# Side-chain changes in a minibinder for a Flavobacterium AMP-binding enzyme

The target is an AMP-binding enzyme from Flavobacterium collinsii, possibly a single domain of it: RKDNQVKIRGYRIELGEIENVLSSVRGISQCCVLAKEDSNDTKRLVGYVVSEGKLDKSYLEEQLKLSLPEYMVPMIWVELAEMP

The starting design was a 93-residue minibinder: DIRDFVRFVFDEVEDAYHLEAEERRASLAEREDFRVVILEISYRRSRERRRFVVIYDKETGIYTLYPDDQAEPLPEEIFPGDRFRPFELSRNQ

This is the structural model for those sequences.
Amino acid sequence: RKDNQVKIRGYRIELGEIENVLSSVRGISQCCVLAKEDSNDTKRLVGYVVSEGKLDKSYLEEQLKLSLPEYMVPMIWVELAEMP
Amino acid sequence: DIRDFVRFVFDEVEDAYHLEAEERRASLAEREDFRVVILEISYRRSRERRRFVVIYDKETGIYTLYPDDQAEPLPEEIFPGDRFRPFELSRNQ
């Protein structure tokens, strides 16, 4: 239960809150959300998922927006066969 | 930009598997509906080599990361007639 708060463009974001919502989305068996810096030192949210079915970005974003403000919704999505 | 795409893919693989590659090589094939990147990461001292396949589905917007030749379908099945273009990533850019 260590803090996994990050600051992105002035917003304080609890990564665990995003993960909790994402874990309840149908088809998601495991998930993780990280804040990563790009080449311009700008932090971005990346969502990692292990899924039992086909996913797409629009579906994931729509499901998360039901419970989260837009700035907490990852724009980049990576599917893995299992969490490493 | 294609180079930025390949760099992003490398960064994601290295982060996901906690890797610090000494040598990074990539090959990319692209068509209307997919981009496929084959990454080879090696370490000179251990002589260990790791191969990763990343498939970006343009319709779904999802990156799928496959380690150690676990891709389904295999890259050759997706691009049997296409050539992969090589990229060498010797720096952080």

The site centred on a target strand running from Ile76 to Glu79. The binder's fourth strand paired with it, while the binder's first helix lay against target Lys36, Tyr48, Ile76 and Pro84. A binder loop met target Asp56 and Lys57.

All structures and binding effects described here come from calculation, not experiment. Every change was made in the binder, and each mutant was compared with its parent, the best design up to that point.

## 1. Ala16→Trp + Tyr63→Trp + Leu65→Val

This mutant came out far behind in the prediction and could not be placed reliably on the target. In the parent, Ala16 only grazed target Pro84. Tyr63 lay against target Ile76 and Val78, with backbone hydrogen bonds to Trp77 and Glu79, while Leu65 continued the strand pairing and touched target Leu80. The tryptophans may have crowded the interface, or valine may have been too short, but their effects were not separable.

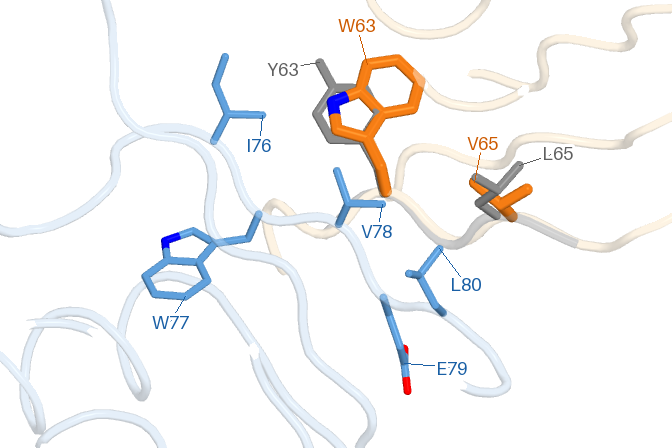
Tyr63→Trp + Leu65→Val beside target Ile76 to Leu80, with old side chains gray, new ones orange and target residues blue. In every panel, a dashed line is a polar contact in that particular model; only those that persist from model to model count as bonds in the text.

## 2. Phe8→Asn

The result was a large predicted loss. Phe8, in the first helix, had rested on target Ile76, and without it the binding mode became uncertain. A small polar amide is probably a poor substitute for a ring covering a branched hydrocarbon.

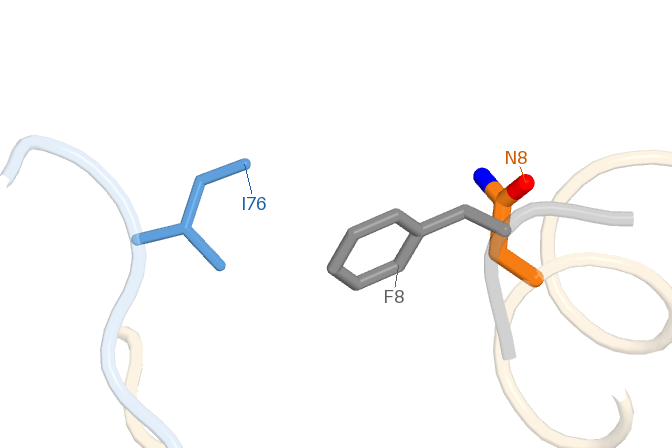
Phe8→Asn next to target Ile76.

## 3. Ala16→Pro

Proline put the design far behind in the prediction, with no dependable arrangement of the complex. Alanine's faint contact with target Pro84 offered little to lose. The likelier cause lay in the binder's helix, since proline lacks the amide hydrogen used in helical hydrogen bonding.

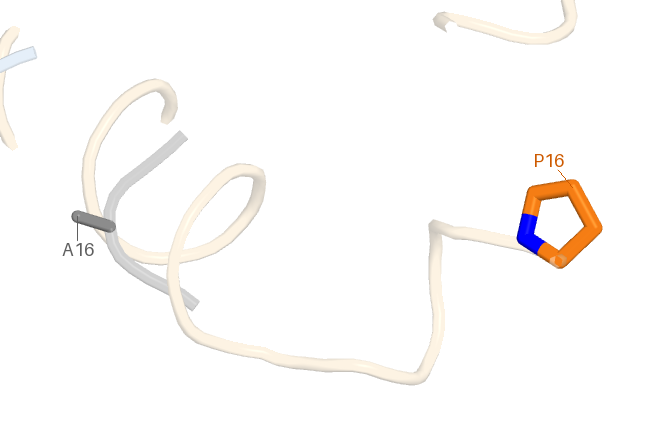
Ala16→Pro laid onto the parent's pose, with no target residue near enough to be drawn.

## 4. Glu12→Asp + Thr60→Val + Leu65→Tyr

Together these changes gave a large predicted loss and an unresolved interface. Glu12 had formed a salt bridge with target Lys36 and a hydrogen bond to target Tyr48, and aspartate offered the same charge with less reach. Thr60, in the loop, had touched target Asp56 and bonded backbone to backbone with target Lys57. Valine removed its hydroxyl, while tyrosine added bulk where Leu65 had met target Leu80. Any of these could have contributed.

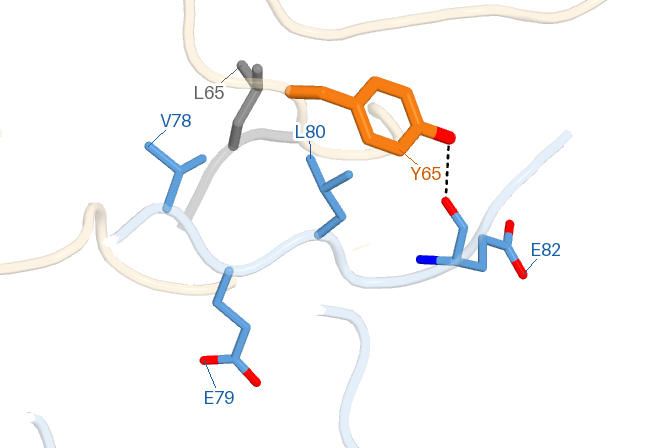
Leu65→Tyr near target Val78, Glu79, Leu80 and Glu82.

## 5. Phe8→Met + Asp11→Glu + Ile62→Leu

The mutant fell far behind in the prediction, and its position on the target was uncertain. Methionine replaced the ring on target Ile76 with a flexible chain, and glutamate lengthened a residue that had only brushed target Lys36. Ile62 had lain against target Asp56 and Trp77, and leucine lacks the β-branching that favors strands. Conserving general chemical character was evidently not enough for this combination.

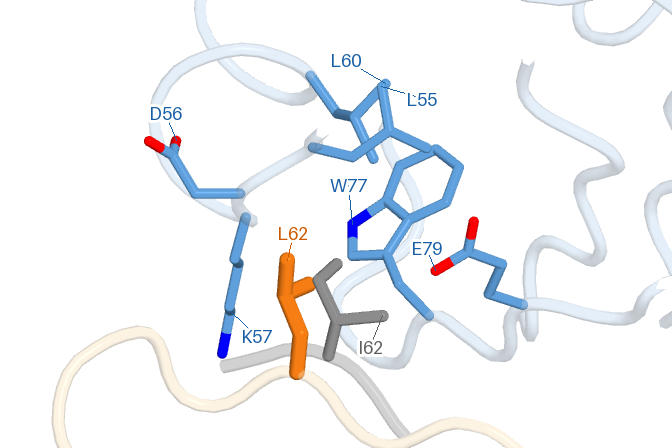
Ile62→Leu laid onto the parent's pose, near target Leu55, Asp56, Lys57, Leu60, Trp77 and Glu79.

## 6. Phe8→Ser

A large predicted loss followed this single change, and no trustworthy complex emerged. Serine has almost no nonpolar surface to offer target Ile76. Together with the asparagine result, this suggested that position 8 needed a substantial hydrophobic side chain.

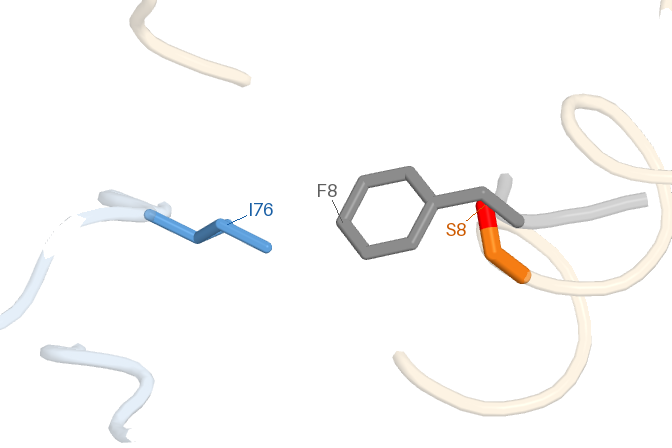
Phe8→Ser next to target Ile76.

## 7. Glu12→Tyr + Ile62→Val + Tyr63→Phe

This combination came out behind in the prediction, without a well-defined docking geometry. Tyrosine put a bulky ring in place of the carboxylate that had engaged target Lys36 and Tyr48. On the strand, valine trimmed the side chain facing target Trp77, and phenylalanine kept the ring over target Ile76 and Val78 but lacked the hydroxyl. The loss could not be traced to one change.

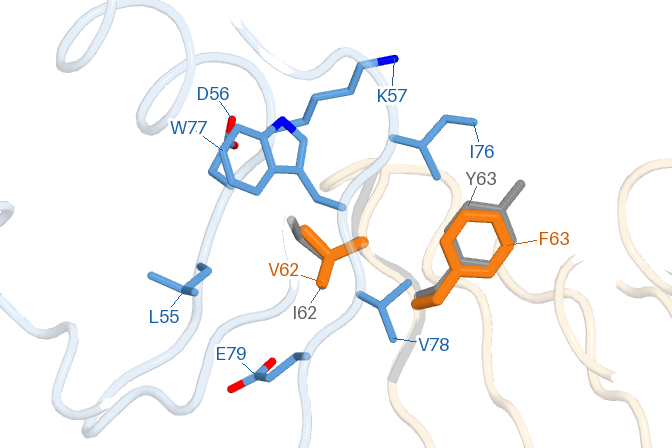
Tyr63→Phe + Ile62→Val beside target Leu55 to Lys57 and Ile76 to Glu79.

## 8. Asp15→Glu + Ile62→Asp + Thr64→Asn

The predicted loss was large, and the mode of binding was left in doubt. Asp15 had been salt-bridged to target Lys36, and Thr64 had touched target Glu79. Aspartate at 62 brought negative charge to a position facing target Asp56 and Trp77, while both strand changes removed β-branched residues. Repulsion and a less stable strand were plausible causes, though neither was tested alone.

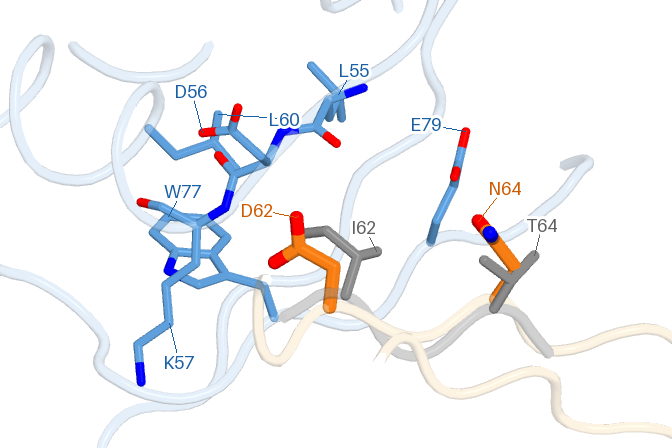
Ile62→Asp + Thr64→Asn laid onto the parent's pose, near target Leu55, Asp56, Lys57, Trp77 and Glu79.

## 9. Glu12→Lys + Ala16→Asp + Tyr63→Phe

In the prediction this mutant trailed far behind, and its contacts could not be assigned. Lysine reversed the charge facing target Lys36. Aspartate brought charge near the nonpolar ring of target Pro84, and position 63 lost its hydroxyl. The charge changes were natural suspects, but phenylalanine could not be cleared.

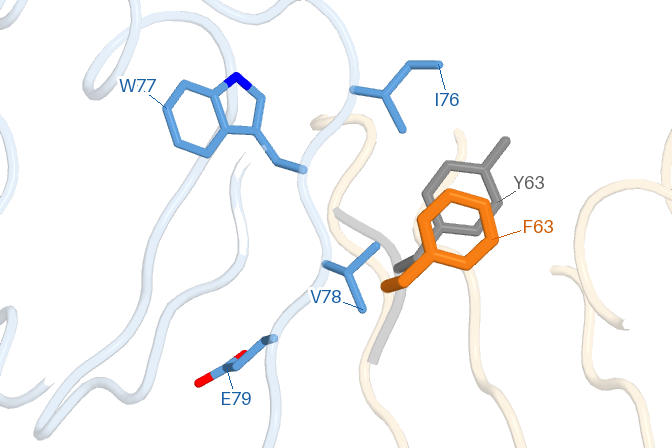
Tyr63→Phe laid onto the parent's pose, beside target Ile76 to Glu79.

## 10. Glu12→Asp + Tyr63→Glu + Leu65→Val

These changes produced a large predicted loss and no convincing model of the complex. Glutamate at 63 replaced the ring over target Ile76 and Val78 with a charge, probably a poor match for those hydrocarbons. The other changes shortened the side chains reaching toward target Lys36 and Leu80, so the blame may have been shared.

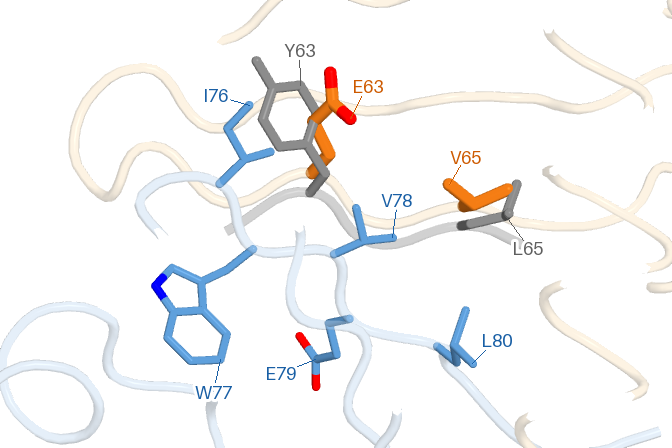
Tyr63→Glu + Leu65→Val beside target Ile76 to Leu80.

## 11. Leu65→Tyr

On its own, tyrosine left the design far behind in the prediction, with its placement unsettled. Leu65 had combined a backbone hydrogen bond to target Glu79 with side-chain contact to target Leu80. A longer, rigid ring may not have fitted while the strands stayed paired. This change alone could have accounted for the loss in mutant 4.

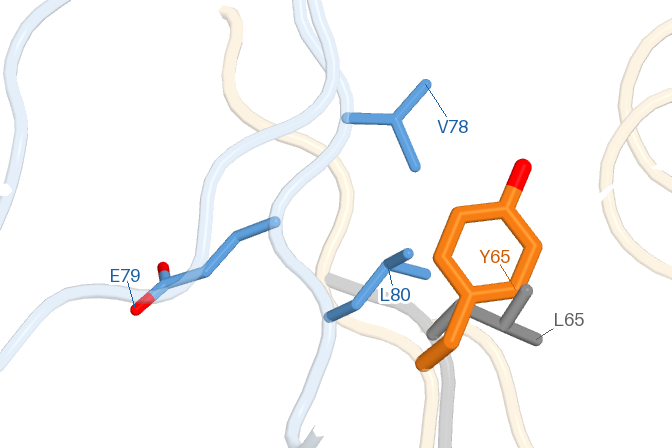
Leu65→Tyr beside target Val78, Glu79 and Leu80.

## 12. Ala16→Val + Tyr17→Gln + Thr60→Ala

The outcome was a predicted loss, again with an uncertain interface. Glutamine removed the ring that had rested on target Pro84, and alanine shortened the side chain next to target Asp56. Valine added nonpolar surface at 16 but is less suited to helices than alanine. Their individual effects remained unknown.

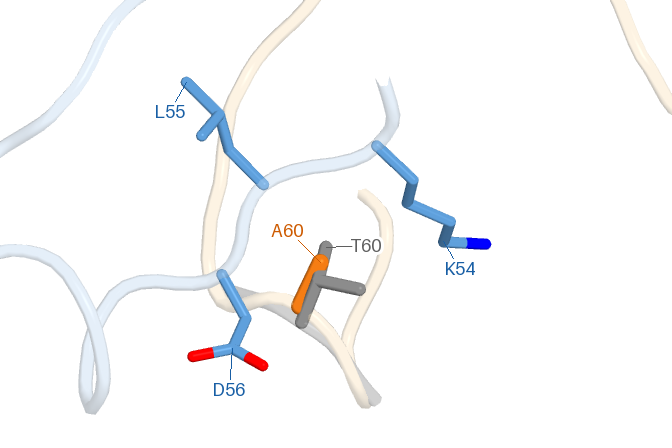
Thr60→Ala near target Lys54, Leu55 and Asp56.

## 13. Glu12→Leu

Leucine came out far ahead in the prediction, and this mutant became the parent. The glutamate's salt bridge to target Lys36 disappeared. In its place, leucine settled against target Val46 and Val78, and a hydrogen bond to target Tyr48 now ran through the binder's backbone. Binder Ala16 also gained contact with target Tyr48, and binder Ile62 with target Leu55.

Position 12 apparently faced a hydrophobic patch, where the salt bridge may not have repaid the cost of partly burying a charge. The earlier aspartate, lysine and tyrosine mutants, although they carried other changes, were consistent with a preference for a medium-sized aliphatic group.

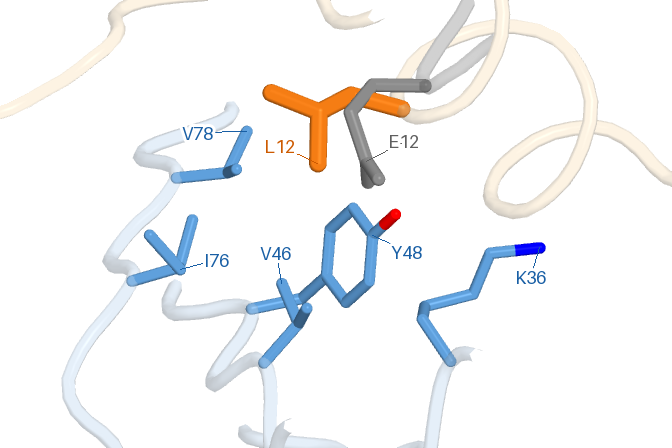
Glu12→Leu among target Lys36, Val46, Tyr48, Ile76 and Val78.

## 14. Thr64→Tyr

The prediction was essentially level with the parent, which was retained. Tyrosine lay against target Glu79, which threonine had hardly reached in this parent. Binder Leu12 also picked up target Lys36 and Ile76, and binder Leu65 reached target Val78. The added contacts brought no evident benefit, and the structure did not show why.

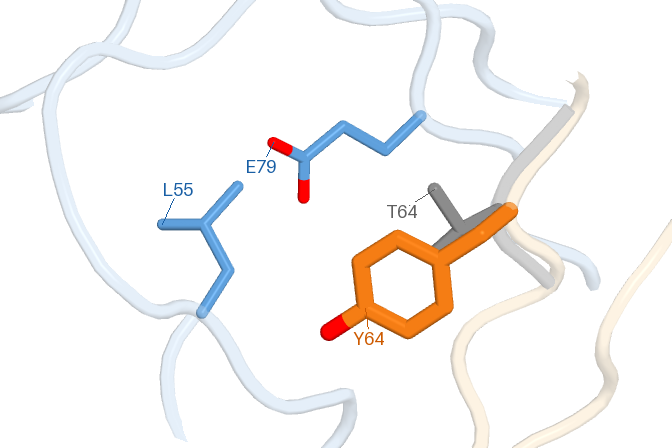
Thr64→Tyr near target Leu55 and Glu79.

## 15. Tyr17→Leu

This change gave a predicted loss. Leucine still touched target Pro84, so the contacts alone did not explain it. A flat aromatic face often stacks well against proline, and an aliphatic side chain may have made a poorer version of the same contact.

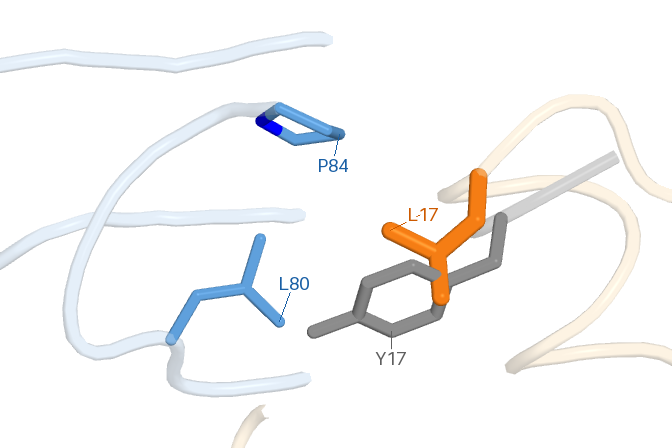
Tyr17→Leu near target Leu80 and Pro84.

## 16. Ala16→Leu + Glu32→Pro + Gly61→Glu

The mutant came out ahead in the prediction, and all three changes passed into the new parent. Where Ala16 had touched target Tyr48, leucine spanned both Tyr48 and Pro84. Gly61 had scarcely met target Lys57 and Trp77, whereas glutamate lay along Lys57 and formed a salt bridge with it. Binder Leu12 also gained contact with target Ile76. Position 32, in a loop, made no lasting target contact before or after.

Leucine suits a helix and plausibly filled space between the target's rings, while glutamate supplied a complementary charge. Neither was tested alone, so the gain belonged to the combination.

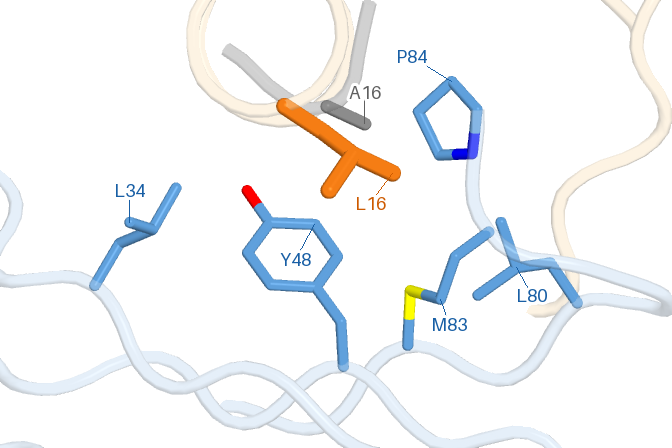
Ala16→Leu among target Leu34, Tyr48, Leu80, Met83 and Pro84.

## 17. Tyr17→Phe + Thr60→Ser + Pro80→Ala

There was no appreciable predicted change, and the parent stood. Phenylalanine kept the contact with target Pro84, consistent with the ring mattering more than the hydroxyl. Serine preserved both the contact with target Asp56 and the backbone bond to target Lys57. Binder position 80 stayed clear of the interface. New contacts from binder Leu16 to target Leu80, binder Gln70 to the backbone of target Glu82, and binder Glu72 to target Ala81 brought no net advantage.

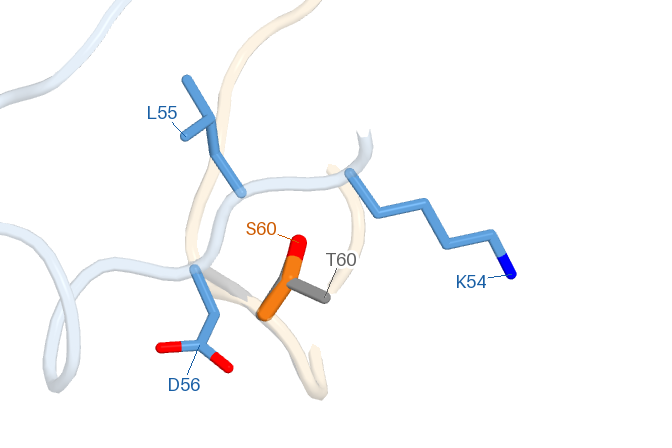
Thr60→Ser near target Lys54, Leu55 and Asp56.

## The resulting design

The best design was mutant 16, carrying Glu12→Leu + Ala16→Leu + Glu32→Pro + Gly61→Glu: DIRDFVRFVFDLVEDLYHLEAEERRASLAERPDFRVVILEISYRRSRERRRFVVIYDKETEIYTLYPDDQAEPLPEEIFPGDRFRPFELSRNQ

It came out far ahead of the starting design in the prediction, and its interface was modelled with confidence. Binder Phe8 now touched target Lys36 and Arg44 as well as Ile76, and binder Asp11 supplied the salt bridge to Lys36. Binder Asp69 sat near target Glu82, a possible source of repulsion that was not tested.

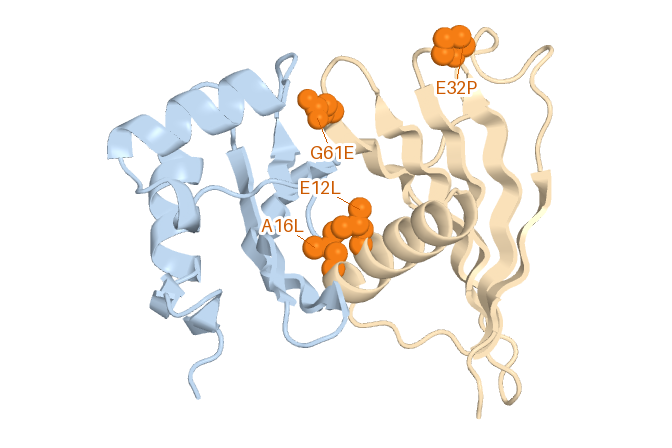
The final complex, with the target pale blue, the binder pale orange and side chains differing from the start as orange spheres.

## What the predictions favor

On the binder's helix, the predictions favor a hydrophobic face: Phe8 over target Ile76, Leu12 against target Val46 and Ile76, and an aromatic ring at 17 on target Pro84. Leucine at 12 was the clearest gain, even at the expense of a salt bridge. Leu16 between target Tyr48 and Pro84, and Glu61 beside target Lys57, were favored as part of a combination.

On the binder's strand, the best models kept backbone pairing with target Trp77 and Glu79, supported by Ile62, Tyr63 and Leu65, although only position 65 was probed alone. Position 64 tolerated tyrosine, and threonine or serine served at 60.

The predictions argue against small polar residues at 8, proline at 16, leucine at 17 and tyrosine at 65. On weaker evidence from combined changes, they also discourage charge at 16, 62 and 63, where the binder meets largely nonpolar target surface.